Interviewer: The target is an AMP-binding protein from Acidiplasma, possibly just one domain of it: MQNQSFLLYDIFSNNVLKNPNKIAIIFNNIKITYNEVKRRADKLANWFTLNGYRKGDITVVHLPNSPDFLIAHLAISKLGGIISTMHMPYARADIKNALEEIKPAFIITESRYKNTDLIKLFEELSNEIGISPRLIFRSEEDIPSHTTLERIYKDSNITNDAPQQMNYMIMIAWDYFLHPVPMDILRPACIHMTPS

The starting binder is a nanobody: QVQLQESGGGLVQPGGSLRLSCAASGRISSDYVMGWFRQAPGKGREFVASINSRSGLIDYTDSVKGRFTISRDNAKNTMYLQMNNLKPEDTATYYCARQDIGLGVSPDGTKIHWGQGTQVTVSS

This is the structural model for those sequences.
Amino acid sequence: MQNQSFLLYDIFSNNVLKNPNKIAIIFNNIKITYNEVKRRADKLANWFTLNGYRKGDITVVHLPNSPDFLIAHLAISKLGGIISTMHMPYARADIKNALEEIKPAFIITESRYKNTDLIKLFEELSNEIGISPRLIFRSEEDIPSHTTLERIYKDSNITNDAPQQMNYMIMIAWDYFLHPVPMDILRPACIHMTPS
Amino acid sequence: QVQLQESGGGLVQPGGSLRLSCAASGRISSDYVMGWFRQAPGKGREFVASINSRSGLIDYTDSVKGRFTISRDNAKNTMYLQMNNLKPEDTATYYCARQDIGLGVSPDGTKIHWGQGTQVTVSS
């Protein structure tokens, strides 16, 4: 029971050993192998450890149904951390109320959504609320002044020098929202994801 | 780099037993998935058993359930495969595989490291 959050990453990792080159995710025209999904999830998890992640920290995930949504869940599961998912269509007031309640240490979101500048939105809301979460953006465009998932995946300096505190029990992560993890990640199966 | 050394293979009669060992050395973490694979002549490499050091999850292919037991000795960084009630169809080269799942894994941390294999022959 206490290992359900670790089980997501650990089950996935067992499947990676069995079928490393098998396609794990198909999203639009993109095919991603089990090994590549693990590589991205590990990079993201390592980024968290290098950037002050602590037991009990909550990460808000505000992403569409996409490979990065799954990768974020795997990374936080590896850490034994806590995820709170937010629906992309939430209005500004709903996001503000959720952030006030959650007070996350980290937020993963899009840089833009339907002509809305989410970088500006989340920075403004964080200031209004008086919180200082670390912001991570999903963006196809390079954003030199901000942290992006794409840069994290490619950063050769994210290495095996993570702080020893990760040998603690990074405890159970719970998804606070109703975004179920695809069950096929728990078996050596191909996951077909549809953009939301 | 990670080095894996298998041992314990040999020739045995049907119904016999063997214990395979896989010692890991080099740059290793305490968090890993390790497993045994086998390859019979003219066939592809197939999964036999695995163990996850973080969760303790163990998996076996159906044909070896109840006969094979995977285990580990963390102090020696060694994984074992106890093979009982061996059958001629268990004849194969057995390979140890390891993938690190620890935090701080290098940029190539998705790499699966393989041993060189140890031969198991079950001959009537």

How does it sit?

Designer: All structures and outcomes here are computed, with nothing measured. Numbering runs sequentially along each chain. CDR1, CDR2 and two framework phenylalanines cover the target's helical stretch from D10 to K18. CDR3 reaches across to target K38, N46, K78 and L79, and the loop around N160.

Interviewer: Binder A97, in CDR3, grazes target L17. Is A97I an upgrade?

Designer: No, a large predicted downgrade, with no reliable pose. The branched side chain may not fit beside L17.

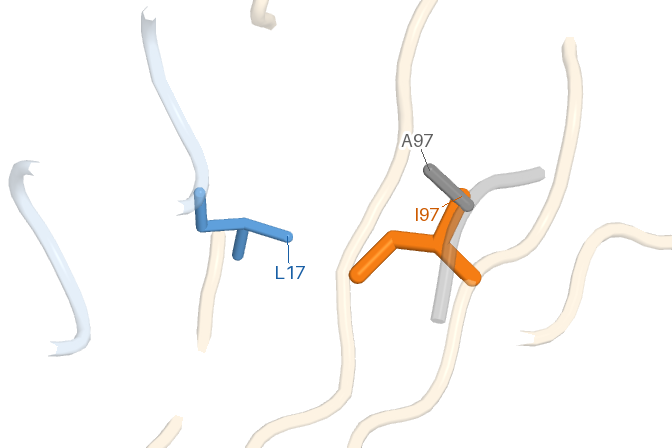
A97I beside target L17, with the old side chain gray, the new one orange and target residues blue. These views use one predicted model apiece and draw its polar contacts as dashes; a bond that most other predictions lack is treated as absent in the text.

Interviewer: In CDR3, L103 rests on target K78 and L79, while K111 has no lasting contact. Is binding lower or higher after L103V+K111P?

Designer: Higher, by prediction, so this becomes the incumbent. V103 packs against target T49, L79 and M166, and P111 makes no steady contact. Valine may fit better, or proline may stiffen the loop; the credit can't be divided.

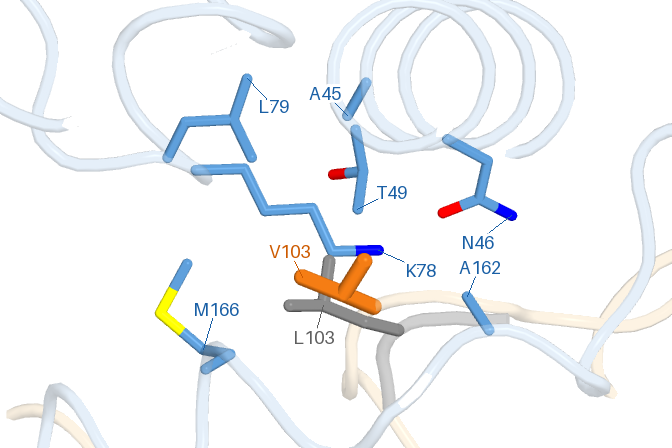
L103V among target T49, K78, L79 and M166.

Interviewer: Nearby, S106 brushes target I158 to N160, and P107 lies against S156 and T159. Might S106M+P107L bind more poorly?

Designer: Yes, much poorer binding is expected. M106 finds no stable partner and L107 only skims T159. Either larger side chain could disturb the loop.

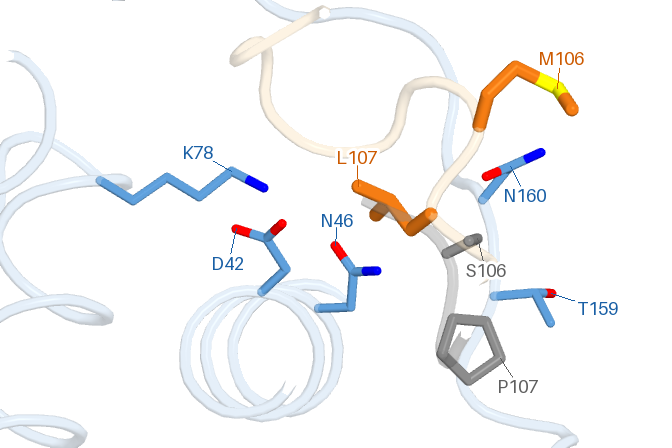
S106M+P107L near target T159 and N160, with the old binder overlaid on the new pose.

Interviewer: In CDR2, N52 hydrogen-bonds to target N14 and the D10 backbone. In CDR3, V105 touches D42 and bonds to N46 through its backbone. Is N52S+V105R an upgrade?

Designer: No, a steep predicted downgrade, without a dependable pose. Serine may fall short of asparagine's partners, or arginine may crowd the site.

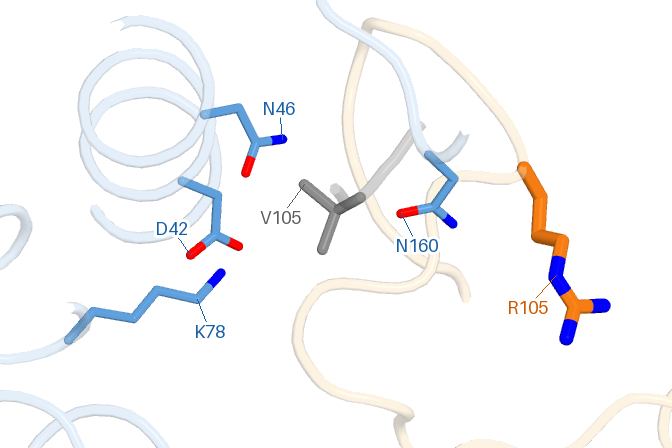
V105R near target D42 and N46, with the variant overlaid on the earlier pose.

Interviewer: R27, in CDR1, has no steady target contact. Where does R27K leave binding?

Designer: Essentially the same in the model, and the incumbent stays. Lysine keeps the charge and is equally unengaged.

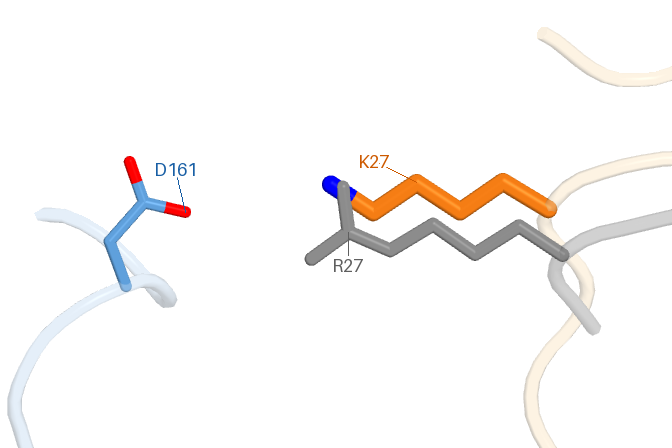
R27K with target D161.

Interviewer: CDR3's I101 lightly touches target Y9, D10, S13, K38 and K78. Might I101R bind more poorly?

Designer: Yes, far more poorly, the model says. Arginine bonds to target N46 and the A162 backbone, but the pose shifts and binder G102 loses its bond to K78. Placing a positive charge beside that lysine probably contributes.

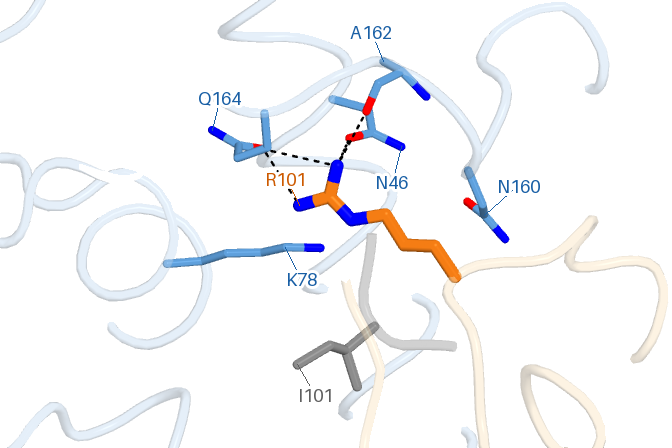
I101R near target N46, K78 and A162, with the old binder overlaid on the new pose.

Interviewer: CDR2's R54 forms a salt bridge with target D10 and bonds to the K78 backbone, while N52 holds D10 and N14. Is N52H+R54N an upgrade?

Designer: No, a major predicted downgrade, with no convincing pose. Asparagine cannot supply the salt bridge, and histidine changes the bonding geometry. Either could be responsible.

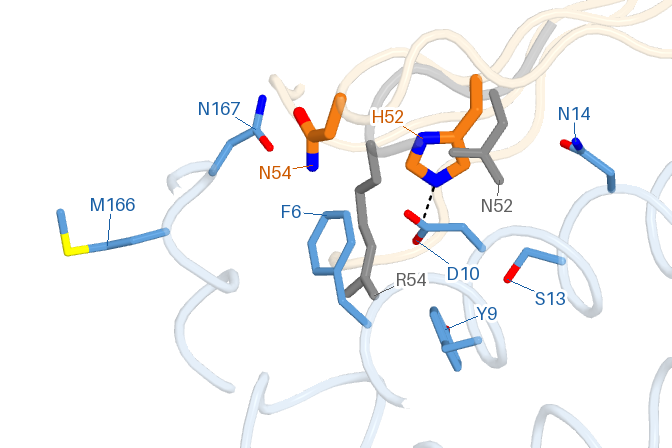
N52H+R54N around target D10, S13 and N14.

Interviewer: G102, in CDR3, bonds to target K78 through its backbone. Is binding lower or higher after G102Q?

Designer: Predicted to be much lower. Glutamine lies against target D161 and Q164, and the K78 bond disappears. Accommodating a long side chain may pull the backbone away.

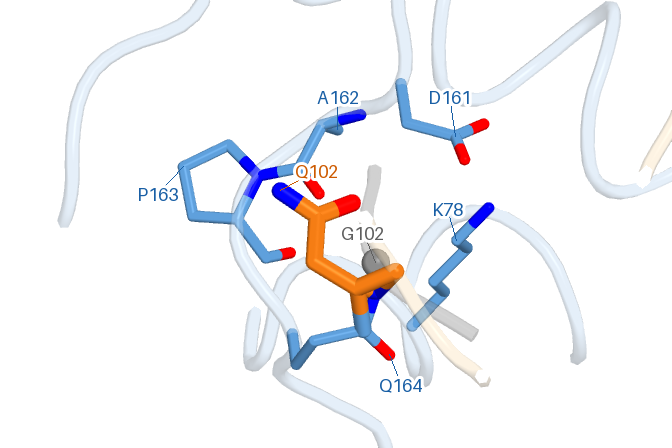
G102Q with target K78, D161 and Q164.

Interviewer: Back at A97, with its light touch on target L17, might A97L bind more poorly?

Designer: Yes, far poorer binding is expected, with no trustworthy pose. Leucine and isoleucine faring alike suggests there is little room here.

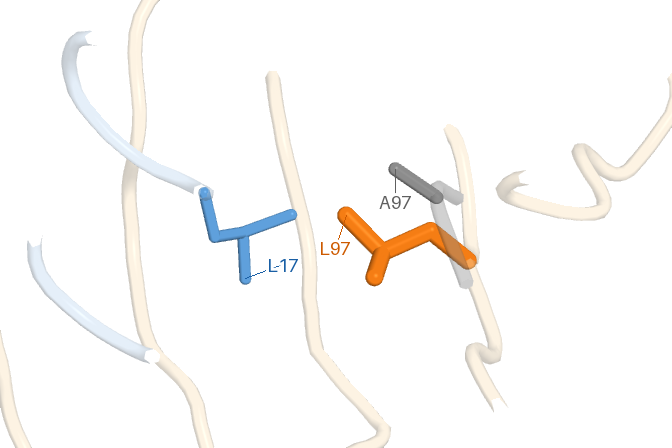
A97L beside target L17.

Interviewer: And G102 again, with its backbone bond to target K78: is G102S an upgrade?

Designer: Yes, a predicted upgrade, and the new incumbent. Serine keeps that bond, and others appear: binder N52 to target S13, S55 to D10, and the G104 backbone to T159. Unlike glutamine, it may be small enough to steady the loop without displacing it.

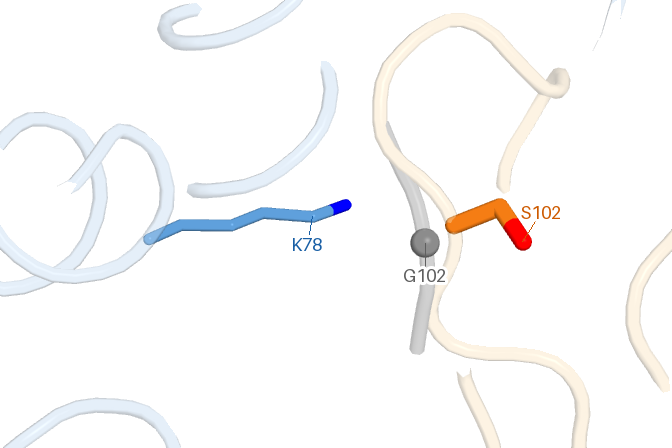
G102S beside target K78.

Interviewer: P107 now rests on target R39, D42 and K43, and CDR3's I112 on L17 and P20. What does P107L+I112A do to binding?

Designer: It lowers it sharply in the prediction. L107 only grazes target K38 and D42, A112 hardly reaches L17, and binder G104 loses its bonds to T159 and N160. Lost hydrophobic cover at L17 is a plausible cause, though leucine could share the blame.

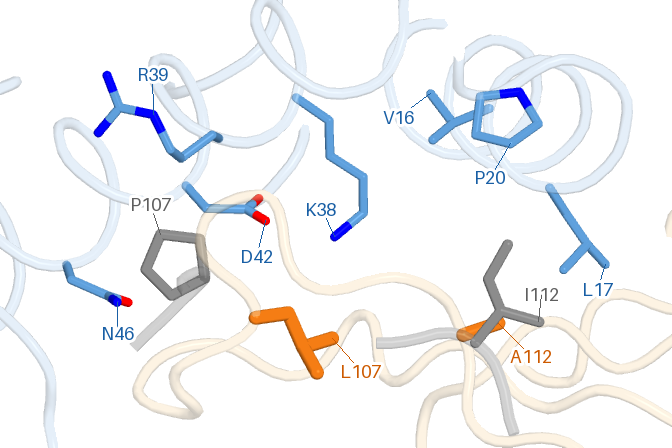
P107L+I112A with target L17, P20, K38 and D42.

Interviewer: L57, in CDR2, packs against target I11. Might L57N bind more poorly?

Designer: Yes, much poorer binding is expected. N57 makes a backbone bond to target N14 but gives up I11, and binder S55 loses its bond to D10. A polar amide seems a poor replacement for that hydrophobic contact.

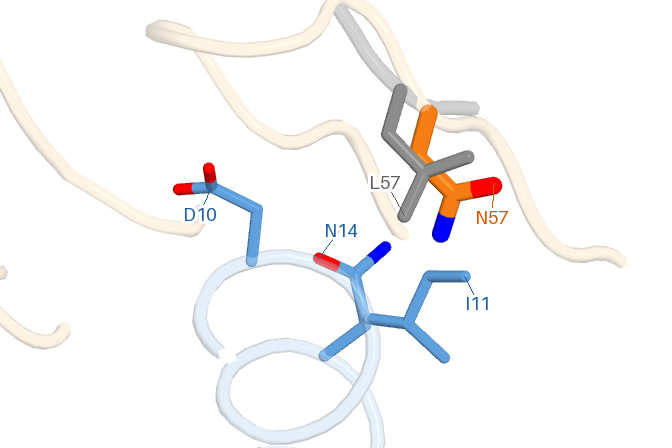
L57N near target D10, I11 and N14.

Interviewer: CDR1's V33 sits against target S13, N14 and L17. Is V33A an upgrade?

Designer: No, a large predicted downgrade, and no reliable pose emerges. Removing valine's methyl groups probably leaves a gap against the helix.

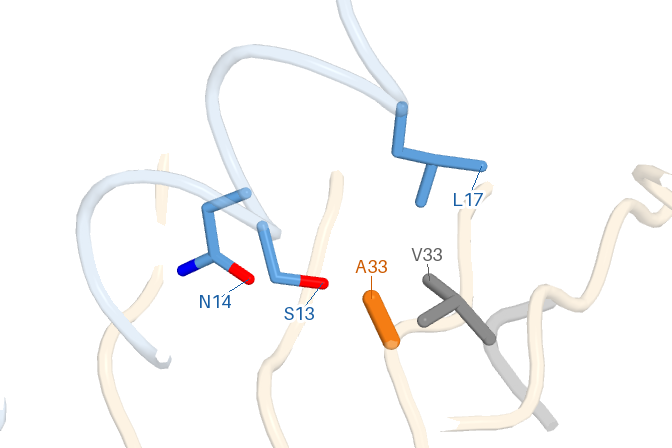
V33A facing target S13, N14 and L17.

Interviewer: V105 holds target N46 through its backbone. Is binding lower or higher after V105N?

Designer: Lower, as modelled. Asparagine only brushes target T159 to D161, and the N46 bond goes, along with binder G104's bonds to T159 and N160. The side chain evidently can influence where the backbone lies.

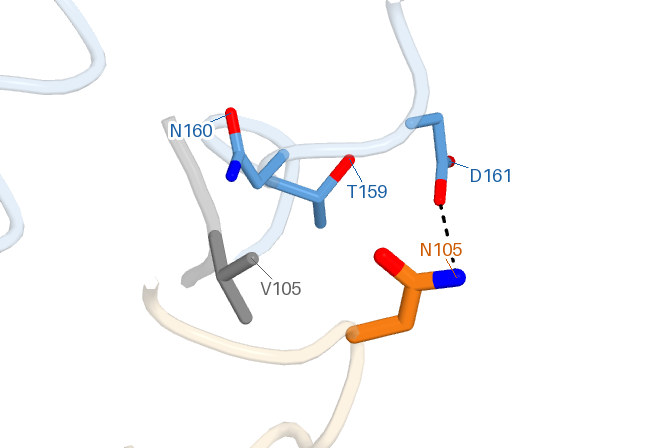
V105N near target T159, N160 and D161, with the old binder overlaid on the new pose.

Interviewer: CDR1's D31 has no regular partner, and L57 covers target I11. Might D31E+L57A bind more poorly?

Designer: Yes, poorer binding is expected. E31 reaches target Y168 and A57 makes a backbone bond to N14, but the I11 packing and binder S102's bond to K78 vanish. The loss of I11 echoes L57N, although glutamate's effect isn't isolated.

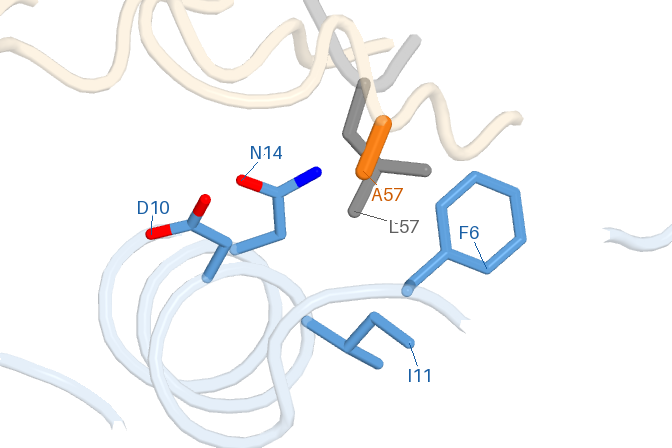
L57A near target D10, I11 and N14.

Interviewer: CDR3's Q99 leans on target K38. Is Q99W an upgrade?

Designer: No, a severe predicted downgrade. Tryptophan adds packing on target V16 and L17, yet binder V103 loses L79, and the N52 bond to S13 and G104 bond to T159 go too. The bulky ring probably pushes CDR3 out of place.

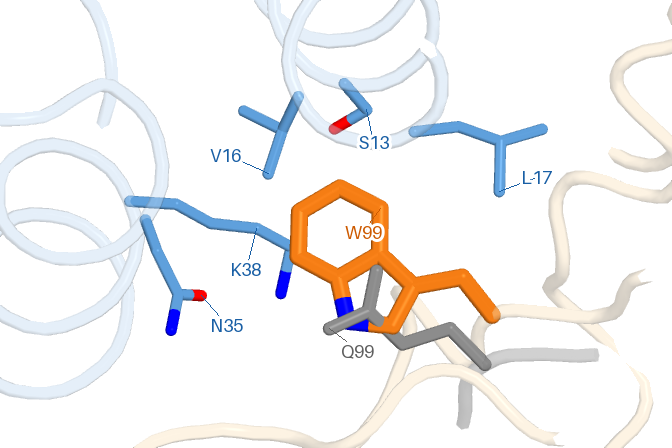
Q99W among target V16, L17 and K38.

Interviewer: P107 lies against target R39, D42 and K43. Is binding lower or higher after P107T?

Designer: Higher in the prediction, making this the incumbent. Threonine has no steady target contact, and binder S106 loses a backbone bond to T159, so the contacts don't explain the gain.

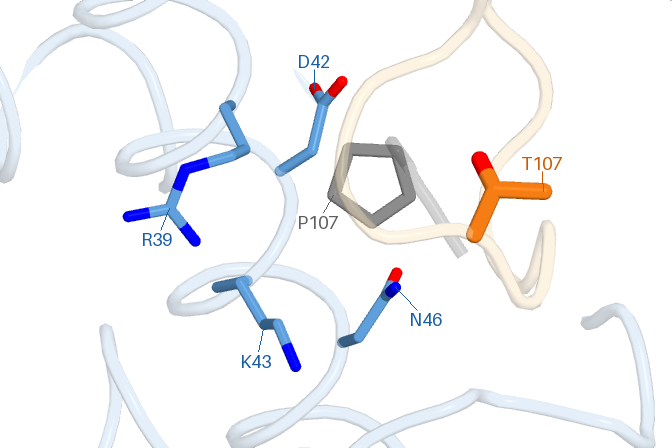
P107T with target R39, D42 and K43.

Interviewer: Returning to Q99, against target K38, might Q99L bind more poorly?

Designer: No, binding is expected to be similar, so the incumbent stays. Leucine packs on target S13, V16, L17 and K38, and binder R27 gains a salt bridge to D161, but N52 loses its bond to S13. These may cancel out, with leucine fitting where tryptophan seems too large.

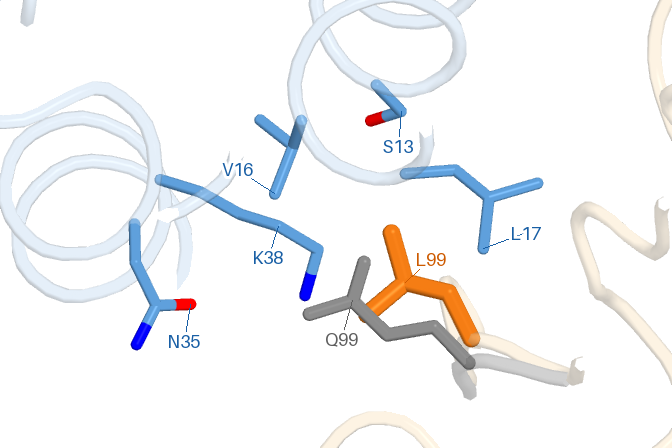
Q99L among target S13, V16, L17 and K38.

Interviewer: Which design comes out best overall?

Designer: The one carrying G102S+L103V+P107T+K111P, all in CDR3. It has a confidently modelled interface and is predicted to bind far better than the start: QVQLQESGGGLVQPGGSLRLSCAASGRISSDYVMGWFRQAPGKGREFVASINSRSGLIDYTDSVKGRFTISRDNAKNTMYLQMNNLKPEDTATYYCARQDISVGVSTDGTPIHWGQGTQVTVSS

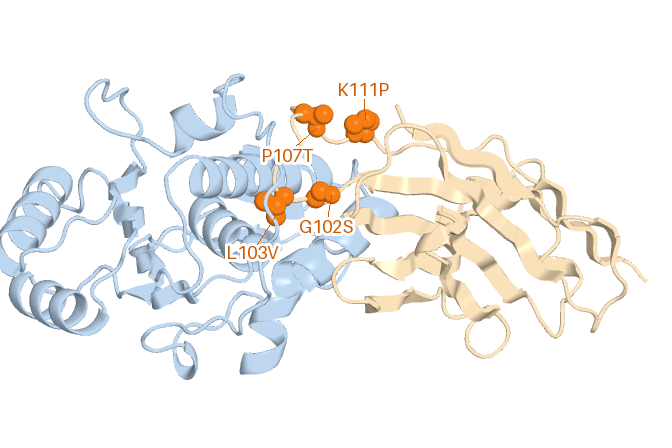
The final complex, with the target pale blue, the binder pale orange and the substituted side chains as orange spheres.

Interviewer: What does this target want from a binder?

Designer: The predictions favor hydrophobic cover along its early helical stretch: binder V33, F37 and I112 around target L17, and L57 on I11. Polar partners complete that face, with binder R54 pairing with target D10, D59 with K18, and N52 bonding to D10, S13 and N14. Positions 52, 54 and 112 change only in paired substitutions, so their individual importance is less certain.

In CDR3, the predictions favor preserving backbone bonds to target K38, N46 and K78. That goes with a small serine at binder position 102, valines at 103 and 105, and threonine over proline at 107, while 99 accepts glutamine or leucine. They disfavor bulk at 97 and 102, tryptophan at 99, arginine at 101 beside target K78, and trimming the hydrophobic side chains at 33 or 57. Extra contacts seem to help little when they cost the ones already holding the loops in place.